Sequence variants of a minibinder against a Roadblock/LC7 domain

The target was a Roadblock/LC7 domain-containing protein from Paracoccaceae.

Target sequence: MTPSALNAFRRKLTDCELAVYVDLESRTVLSSDGALHFPQEYLDALCACAADLLASGPKREGPVEHVLFLSPTGSRMFFRNLAEPNEALCCICAAEVAVGTLIDTARAALAGEDPAE

Starting binder sequence: MYLAIIKFRLNGEKYNKIVAKVVNSEEEAEKFAKEFKKLYGVKGYAIKKIKKVKSVKLSDSDDDIKNV

The predicted pose of the binder on its target:
Amino acid sequence: MTPSALNAFRRKLTDCELAVYVDLESRTVLSSDGALHFPQEYLDALCACAADLLASGPKREGPVEHVLFLSPTGSRMFFRNLAEPNEALCCICAAEVAVGTLIDTARAALAGEDPAE
Amino acid sequence: MYLAIIKFRLNGEKYNKIVAKVVNSEEEAEKFAKEFKKLYGVKGYAIKKIKKVKSVKLSDSDDDIKNV
Repeated sequence: MTPSALNAFRRKLTDCELAVYVDLESRTVLSSDGALHFPQEYLDALCACAADLLASGPKREGPVEHVLFLSPTGSRMFFRNLAEPNEALCCICAAEVAVGTLIDTARAALAGEDPAE
Repeated sequence: MYLAIIKFRLNGEKYNKIVAKVVNSEEEAEKFAKEFKKLYGVKGYAIKKIKKVKSVKLSDSDDDIKNV
């Protein structure tokens, strides 16, 4: 996913400060877009978090498509690209974003739709 | 405050879905679960965990989410 596509995705979400596209297998940040500067170690930590949360484990029944975290002060999303299952779209928002909005926006971005004109 | 975690998988799907939300009461956790069921049309959903928390810090929930 290109930085331009990440920017379009991030701008659709309320107070979304950071979007990151990652390789879950190598734990590598492939691209990122932020409303402000984020250090590389922060991006790498978010990537590691995505890899850990989306993986199947000894106590889990299979792999995970997405993990959403919602709170009054912020939201996190880790969303596996099912067309490229070793890759994921992640974001951090400074506000609570509705579950449906997160899912619909992420799926549209991963499908290659151009939401920004 | 409470951390409510829902895990589910739709019929025929390979992948699980997890949603965690910080709510002010157990009643709000149940309301969230009902709204989530309506969104996905899930008949067999269950709240996997409700935990009292002091903080809404985003990384504090990672271990709880990994274990559902």

All structures and changes in binding were predicted computationally rather than measured.

1. Variant Asn16Ser+Lys21Tyr showed essentially no change in predicted affinity, and the starting design remained the current lead. Both positions lay on the binder's second strand, which paired with the target backbone. Ser16 kept that pairing but lost hydrogen bonds to target Glu61 and Gly62, while Tyr21 still rested on target Leu70 without the salt bridge to Glu96.

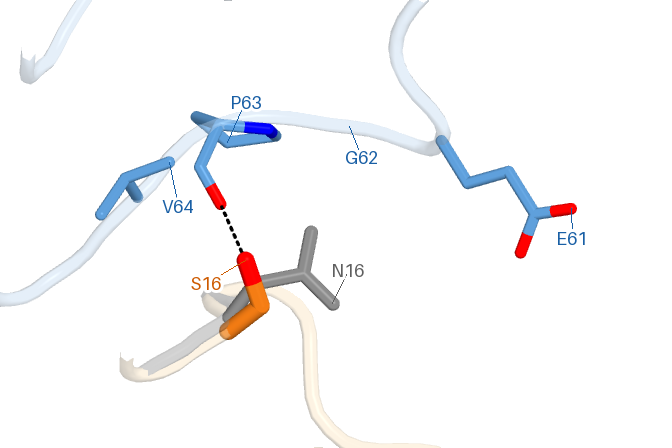
Asn16Ser beside target residues Glu61 to Val64, with the old side chain in gray, the new one in orange and the target in blue. These views use one predicted model apiece and draw its polar contacts as dashes; some don't hold up in repeat predictions, and the text doesn't count them.

2. The Arg9Lys+Asn16Lys variant was predicted to bind about as tightly as the current lead and was not kept. Binder loop residue 9 had only grazed target Glu61. Lys16 preserved the backbone pairing with target Pro63 and Glu65, which may explain why losing other hydrogen bonds mattered little.

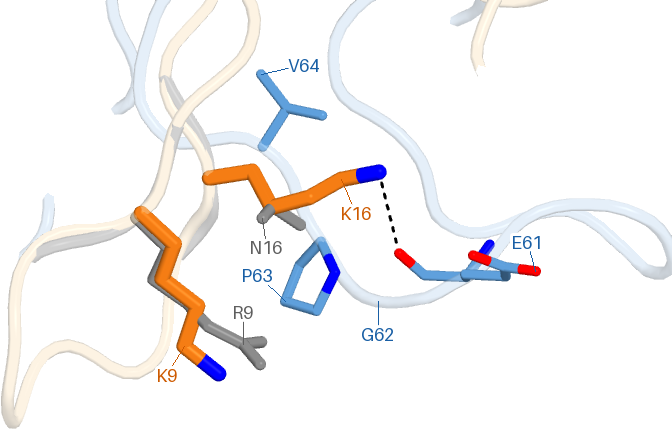
Arg9Lys+Asn16Lys, with target Glu61, Gly62, Pro63 and Val64.

3. Leu58Val+Lys66Ile left computed affinity much as it was, and the lead stood. In the binder's second helix, Val58 exchanged target Phe69 for Cys49 while staying against Arg76. Ile66 gave up the lysine's packing against target Asp52 and Leu53 and its backbone hydrogen bond to Arg60.

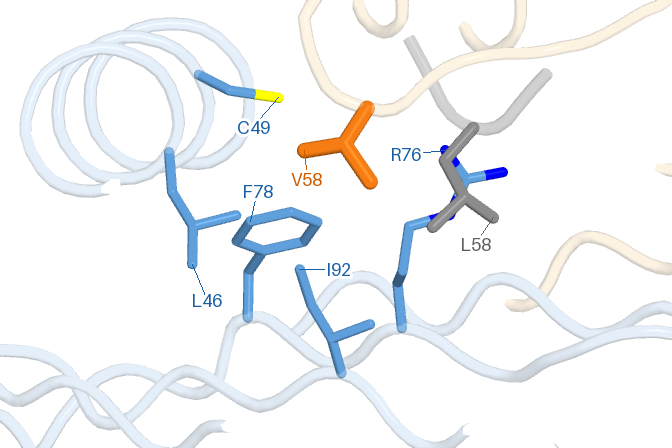
Leu58Val near target Cys49, Arg76 and Phe78, with the old binder laid onto the new pose.

4. Modelled binding after Lys21Ala+Ile65Val was about the same, so neither edit was retained. Ala21 lost the salt bridge to target Glu96, again without evident cost. Val65, in the second helix, remained against target Leu53 and Val67 and added Phe69, but lost the backbone hydrogen bond to Arg60.

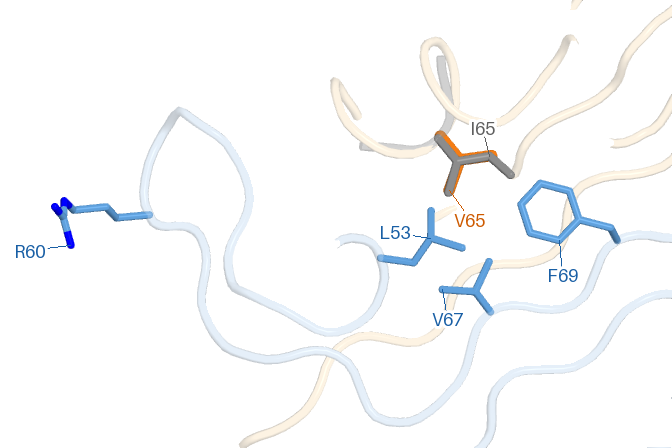
Ile65Val, with target Leu53, Arg60, Val67 and Phe69.

5. Lys7Arg+Asn16Lys was predicted to be about as effective a binder as the current lead and was set aside. On the first strand, Arg7 only brushed the target, as the lysine had. Lys16 again kept the backbone pairing and a hydrogen bond to target Glu61.

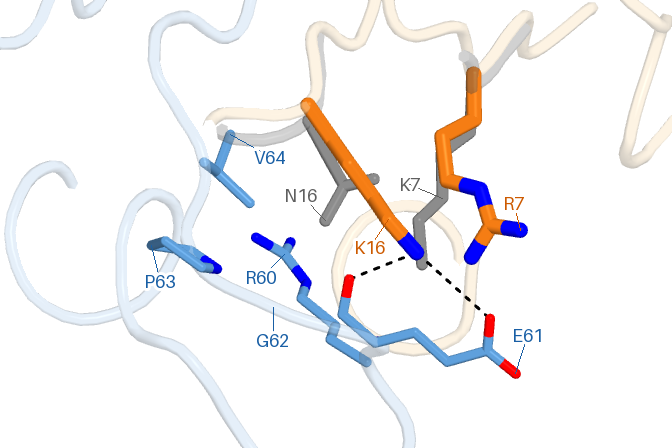
Lys7Arg+Asn16Lys, with target residues Arg60 to Val64.

6. Variant Tyr15Arg+Asn16Lys gave no clear change in predicted affinity and was not adopted. In the loop before the second strand, Tyr15 had lain across target Pro63, Val64, Glu65, Arg80 and Leu82. Arginine kept all but Leu82, perhaps through its long aliphatic stem, although it placed a positive charge near target Arg80.

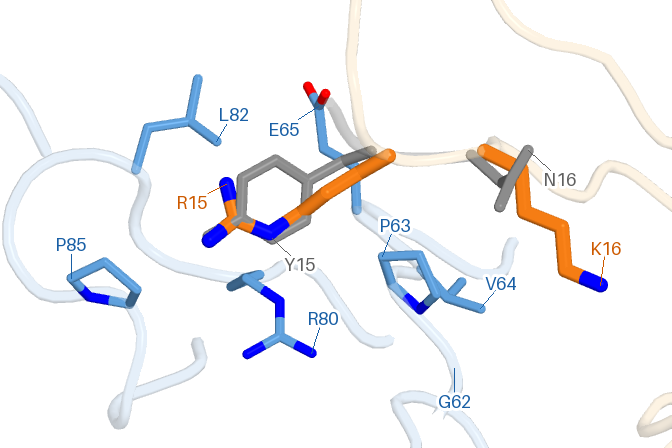
Tyr15Arg+Asn16Lys, with target Pro63, Val64, Glu65, Arg80 and Leu82.

7. The Tyr15Leu+Asn16Met complex was modelled as about as tight as that of the current lead, which stayed in place. Leu15 covered only target Pro63 and Glu65, while Met16 leaned on target Val64. Backbone pairing persisted, suggesting that it mattered more than either side chain.

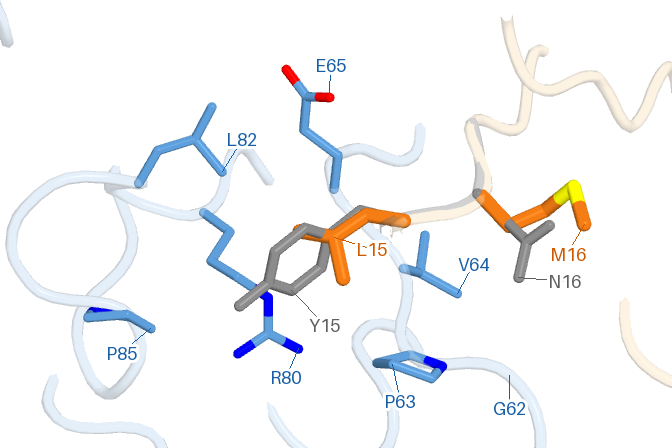
Tyr15Leu+Asn16Met, with target Pro63, Val64, Glu65, Arg80 and Leu82.

8. Val22Phe+Leu58Arg left predicted affinity roughly unchanged and was not kept. Phe22, on the second strand, held its backbone pairing with target Leu70 but lost contact with Phe69 and Pro72. Arg58 made no lasting target contact. New packing of binder Val19 and Ala20 against target Val99 and Phe69, respectively, may have compensated.

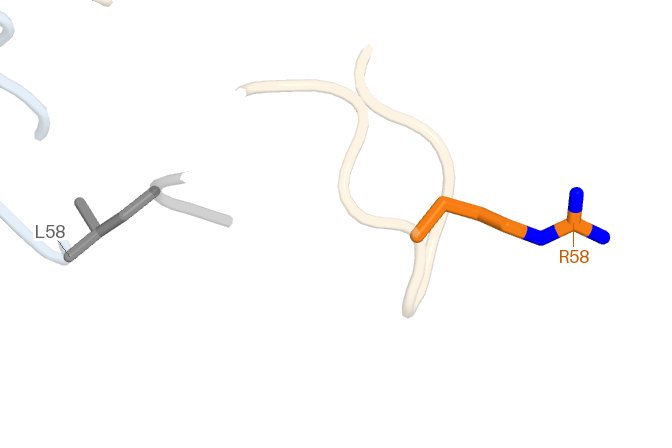
Leu58Arg, with the old binder laid onto the new pose and no target residue near enough to draw.

9. Computed binding after Lys37Glu+Ser59Lys was about the same, leaving the lead unchanged. Position 37, in the first helix, had no stable target contact with either charge, and position 59, in the second, lost only a glancing contact with target Arg76.

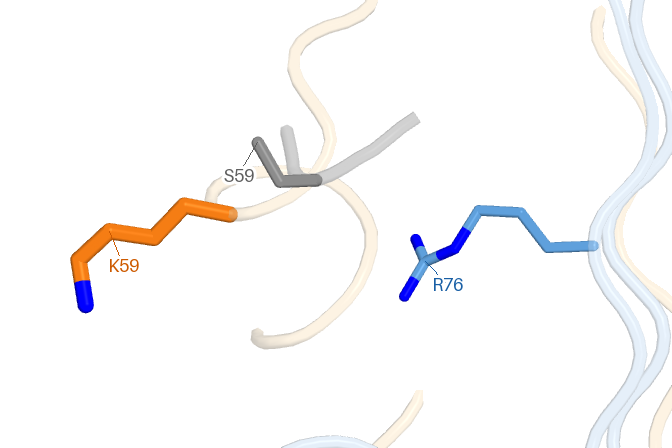
Ser59Lys, with target Arg76.

10. Lys17Phe+Ile65Gln was predicted to be a far weaker binder than the current lead and was rejected. On the second strand, Lys17 had formed a salt bridge with target Glu65 and lain against His66, while binder Ile65 had covered target Leu53 and Val67. The variant could not be placed reliably on the target. Losing the salt bridge or bringing a polar amide to a hydrophobic patch could each have been responsible.

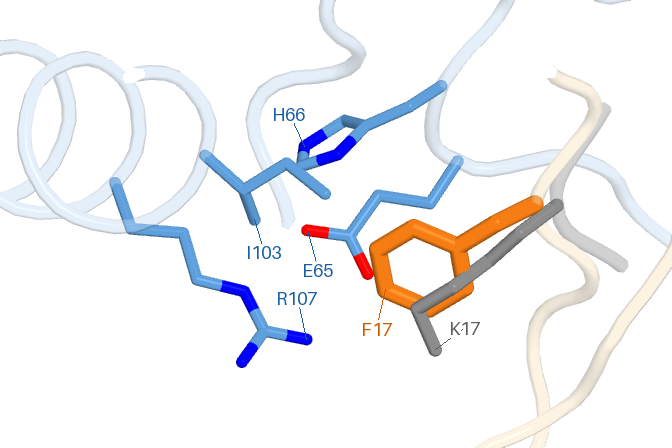
Lys17Phe, with target Glu65, His66, Ile103 and Arg107.

11. Variant Phe36Ile+Ile65Val gave a gain in predicted affinity and became the current lead. Ile36, in the first helix, met target Val99 as phenylalanine had, and nearby binder Tyr40 gained contact with target His66. Val65 kept target Leu53 but lost Val67 and Arg60. Ile65Val had brought no gain alongside Lys21Ala, hinting at a role for Ile36, but neither edit was isolated and the contacts gave no clear explanation.

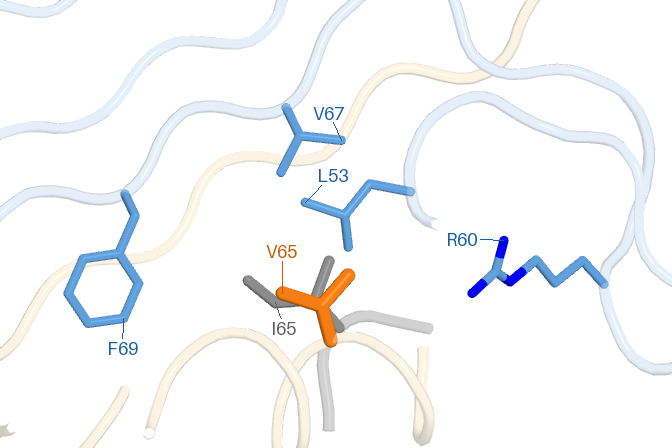
Ile65Val, with target Leu53, Arg60, Val67 and Phe69.

12. The Ile18Tyr+Phe32Trp variant was predicted to bind less tightly than the current lead and was dropped. Tyr18, midway along the second strand, retained backbone pairing but lost isoleucine's contact with target Val64. In the first helix, Trp32 lost the packing against target Leu70. Either larger ring may have fitted its hydrophobic site poorly.

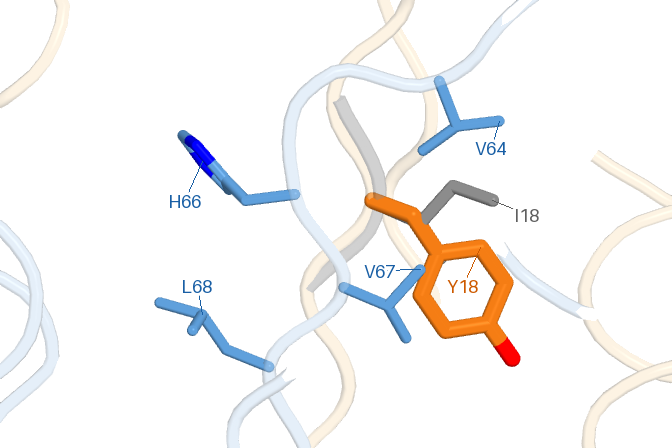
Ile18Tyr, with target Val64, His66, Val67 and Leu68.

13. Glu13Gln+Leu58Ala left modelled affinity about where it was and was not carried forward. Gln13 removed a negative charge from a binder loop near target Glu65. Ala58 still reached target Arg76 and also met Phe69, suggesting that a large side chain was unnecessary there.

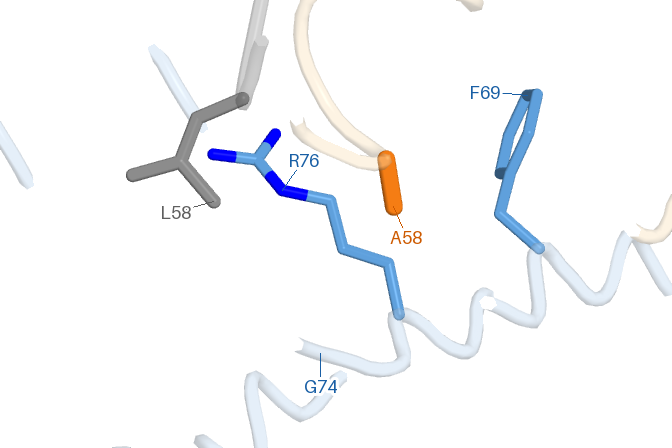
Leu58Ala near target Phe69, Gly74 and Arg76, with the old binder laid onto the new pose.

14. Predicted binding after Ser61Tyr+Val65Ile was stronger, and this variant became the current lead. The restored Ile65 reached target Phe69 as well as Leu53, whereas Tyr61, in the same helix, only skimmed Phe69, against which serine had packed. Binder Leu58 gained target Leu70 and Ser71. The helix may have seated better, though the edits' contributions could not be separated.

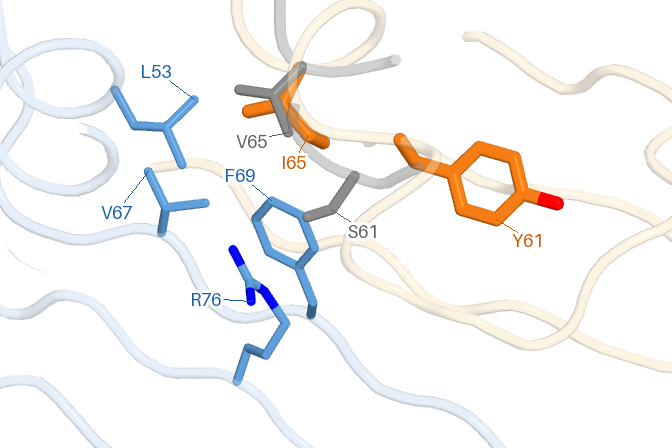
Ser61Tyr+Val65Ile, with target Leu53, Val67, Phe69 and Arg76.

15. Ile18Thr+Leu58Arg was computed to be a weaker binder than the current lead and was discarded. Thr18 lost contact with target Val64, as Tyr18 had. Arg58 traded broad packing around target Phe69 and Arg76 for a salt bridge with target Glu17. Because Leu58Arg had been tolerated in variant 8, Thr18 seemed the likelier cause, although the backgrounds differed.

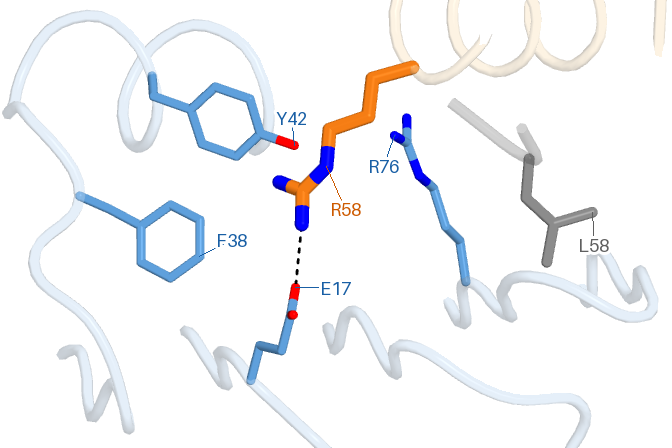
Leu58Arg near target Glu17, Phe38, Tyr42 and Arg76, with the old binder laid onto the new pose.

16. Variant Lys14Gly+Tyr61Gln showed a loss in predicted affinity and was not retained. Before and after, binder positions 14 and 61 only grazed target Pro63 and Phe69, respectively, so direct contacts explained little. Glycine may have loosened the loop, or glutamine shifted the helix: binder Asn16 lost a hydrogen bond to target Pro63, and binder Leu58 left target Leu70.

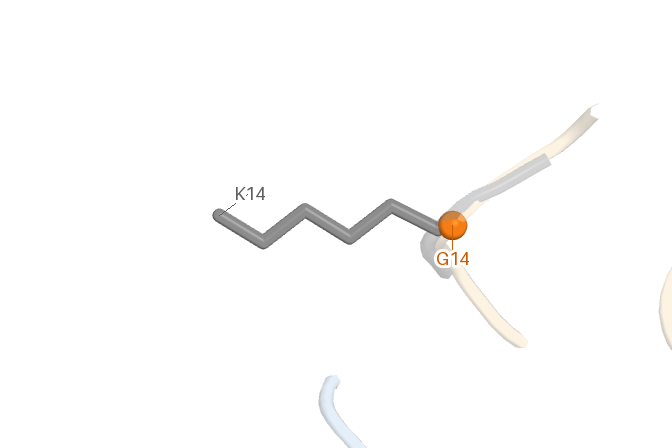
Lys14Gly, with no target residue near enough to draw.

17. The Ala33Phe+Asp62Val variant was predicted to bind more tightly than the current lead and replaced it. In the second helix, Val62 exchanged aspartate's salt bridge with target Arg76 for hydrophobic contact with Leu53. Position 33 made no stable target contact in either form, but phenylalanine might have adjusted the first helix, where Leu39 gained target Gly100. Either edit could have contributed.

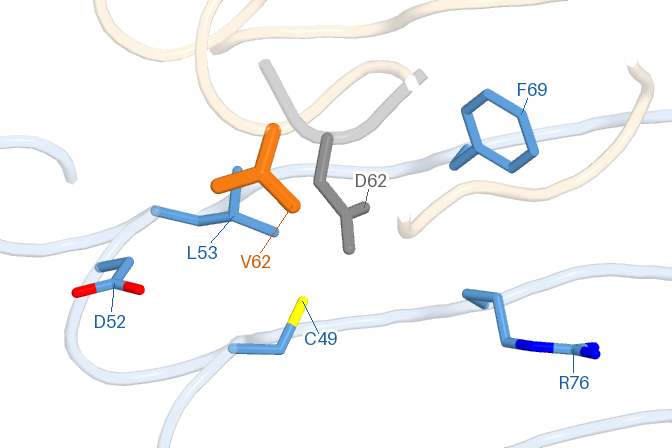
Asp62Val, with target Cys49, Asp52, Leu53, Phe69 and Arg76.

The best design overall carried Ala33Phe+Phe36Ile+Ser61Tyr+Asp62Val and was predicted to bind far more strongly than the starting design.

Final binder sequence: MYLAIIKFRLNGEKYNKIVAKVVNSEEEAEKFFKEIKKLYGVKGYAIKKIKKVKSVKLSDYVDDIKNV

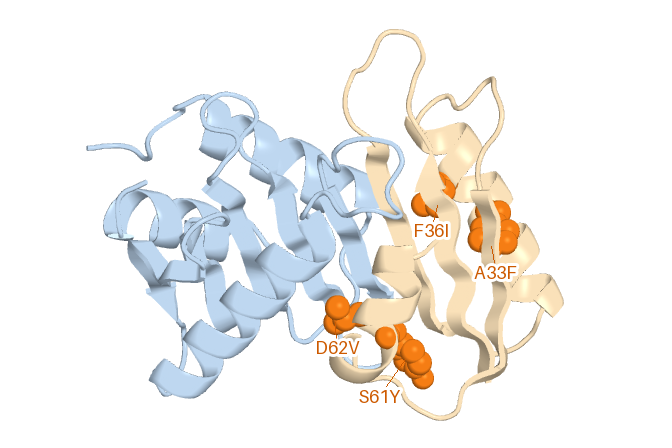
The final complex, with the target in pale blue, the binder in pale orange and side chains that differ from the start as orange spheres.

Taken together, the predictions favored a binder whose residues 16, 18, 20 and 22 paired with the target backbone from Pro63 to Leu70. On this strand, the preferred side chain at 18 was a branched, hydrophobic isoleucine spanning target Val64 and Val67. Nonpolar helical surfaces completed the interface. Binder Ile36, Leu39 and Tyr40 covered the region around target Val99, Leu58 and the aromatic Tyr61 met target Phe69, and the aliphatic Val62 and Ile65 lay against target Leu53. Binder positions 15, 16, 21 and 58 accepted varied side chains, and the salt bridges to target Glu96 and Arg76 appeared dispensable.

The predictions disfavored variants with tyrosine or threonine at binder position 18, the pair Lys14Gly+Tyr61Gln and, most strongly, Lys17Phe+Ile65Gln. They therefore supported keeping a lysine at 17, opposite target Glu65, and an aliphatic residue at 65. Since every variant carried paired edits, these preferences for individual positions remained inferences.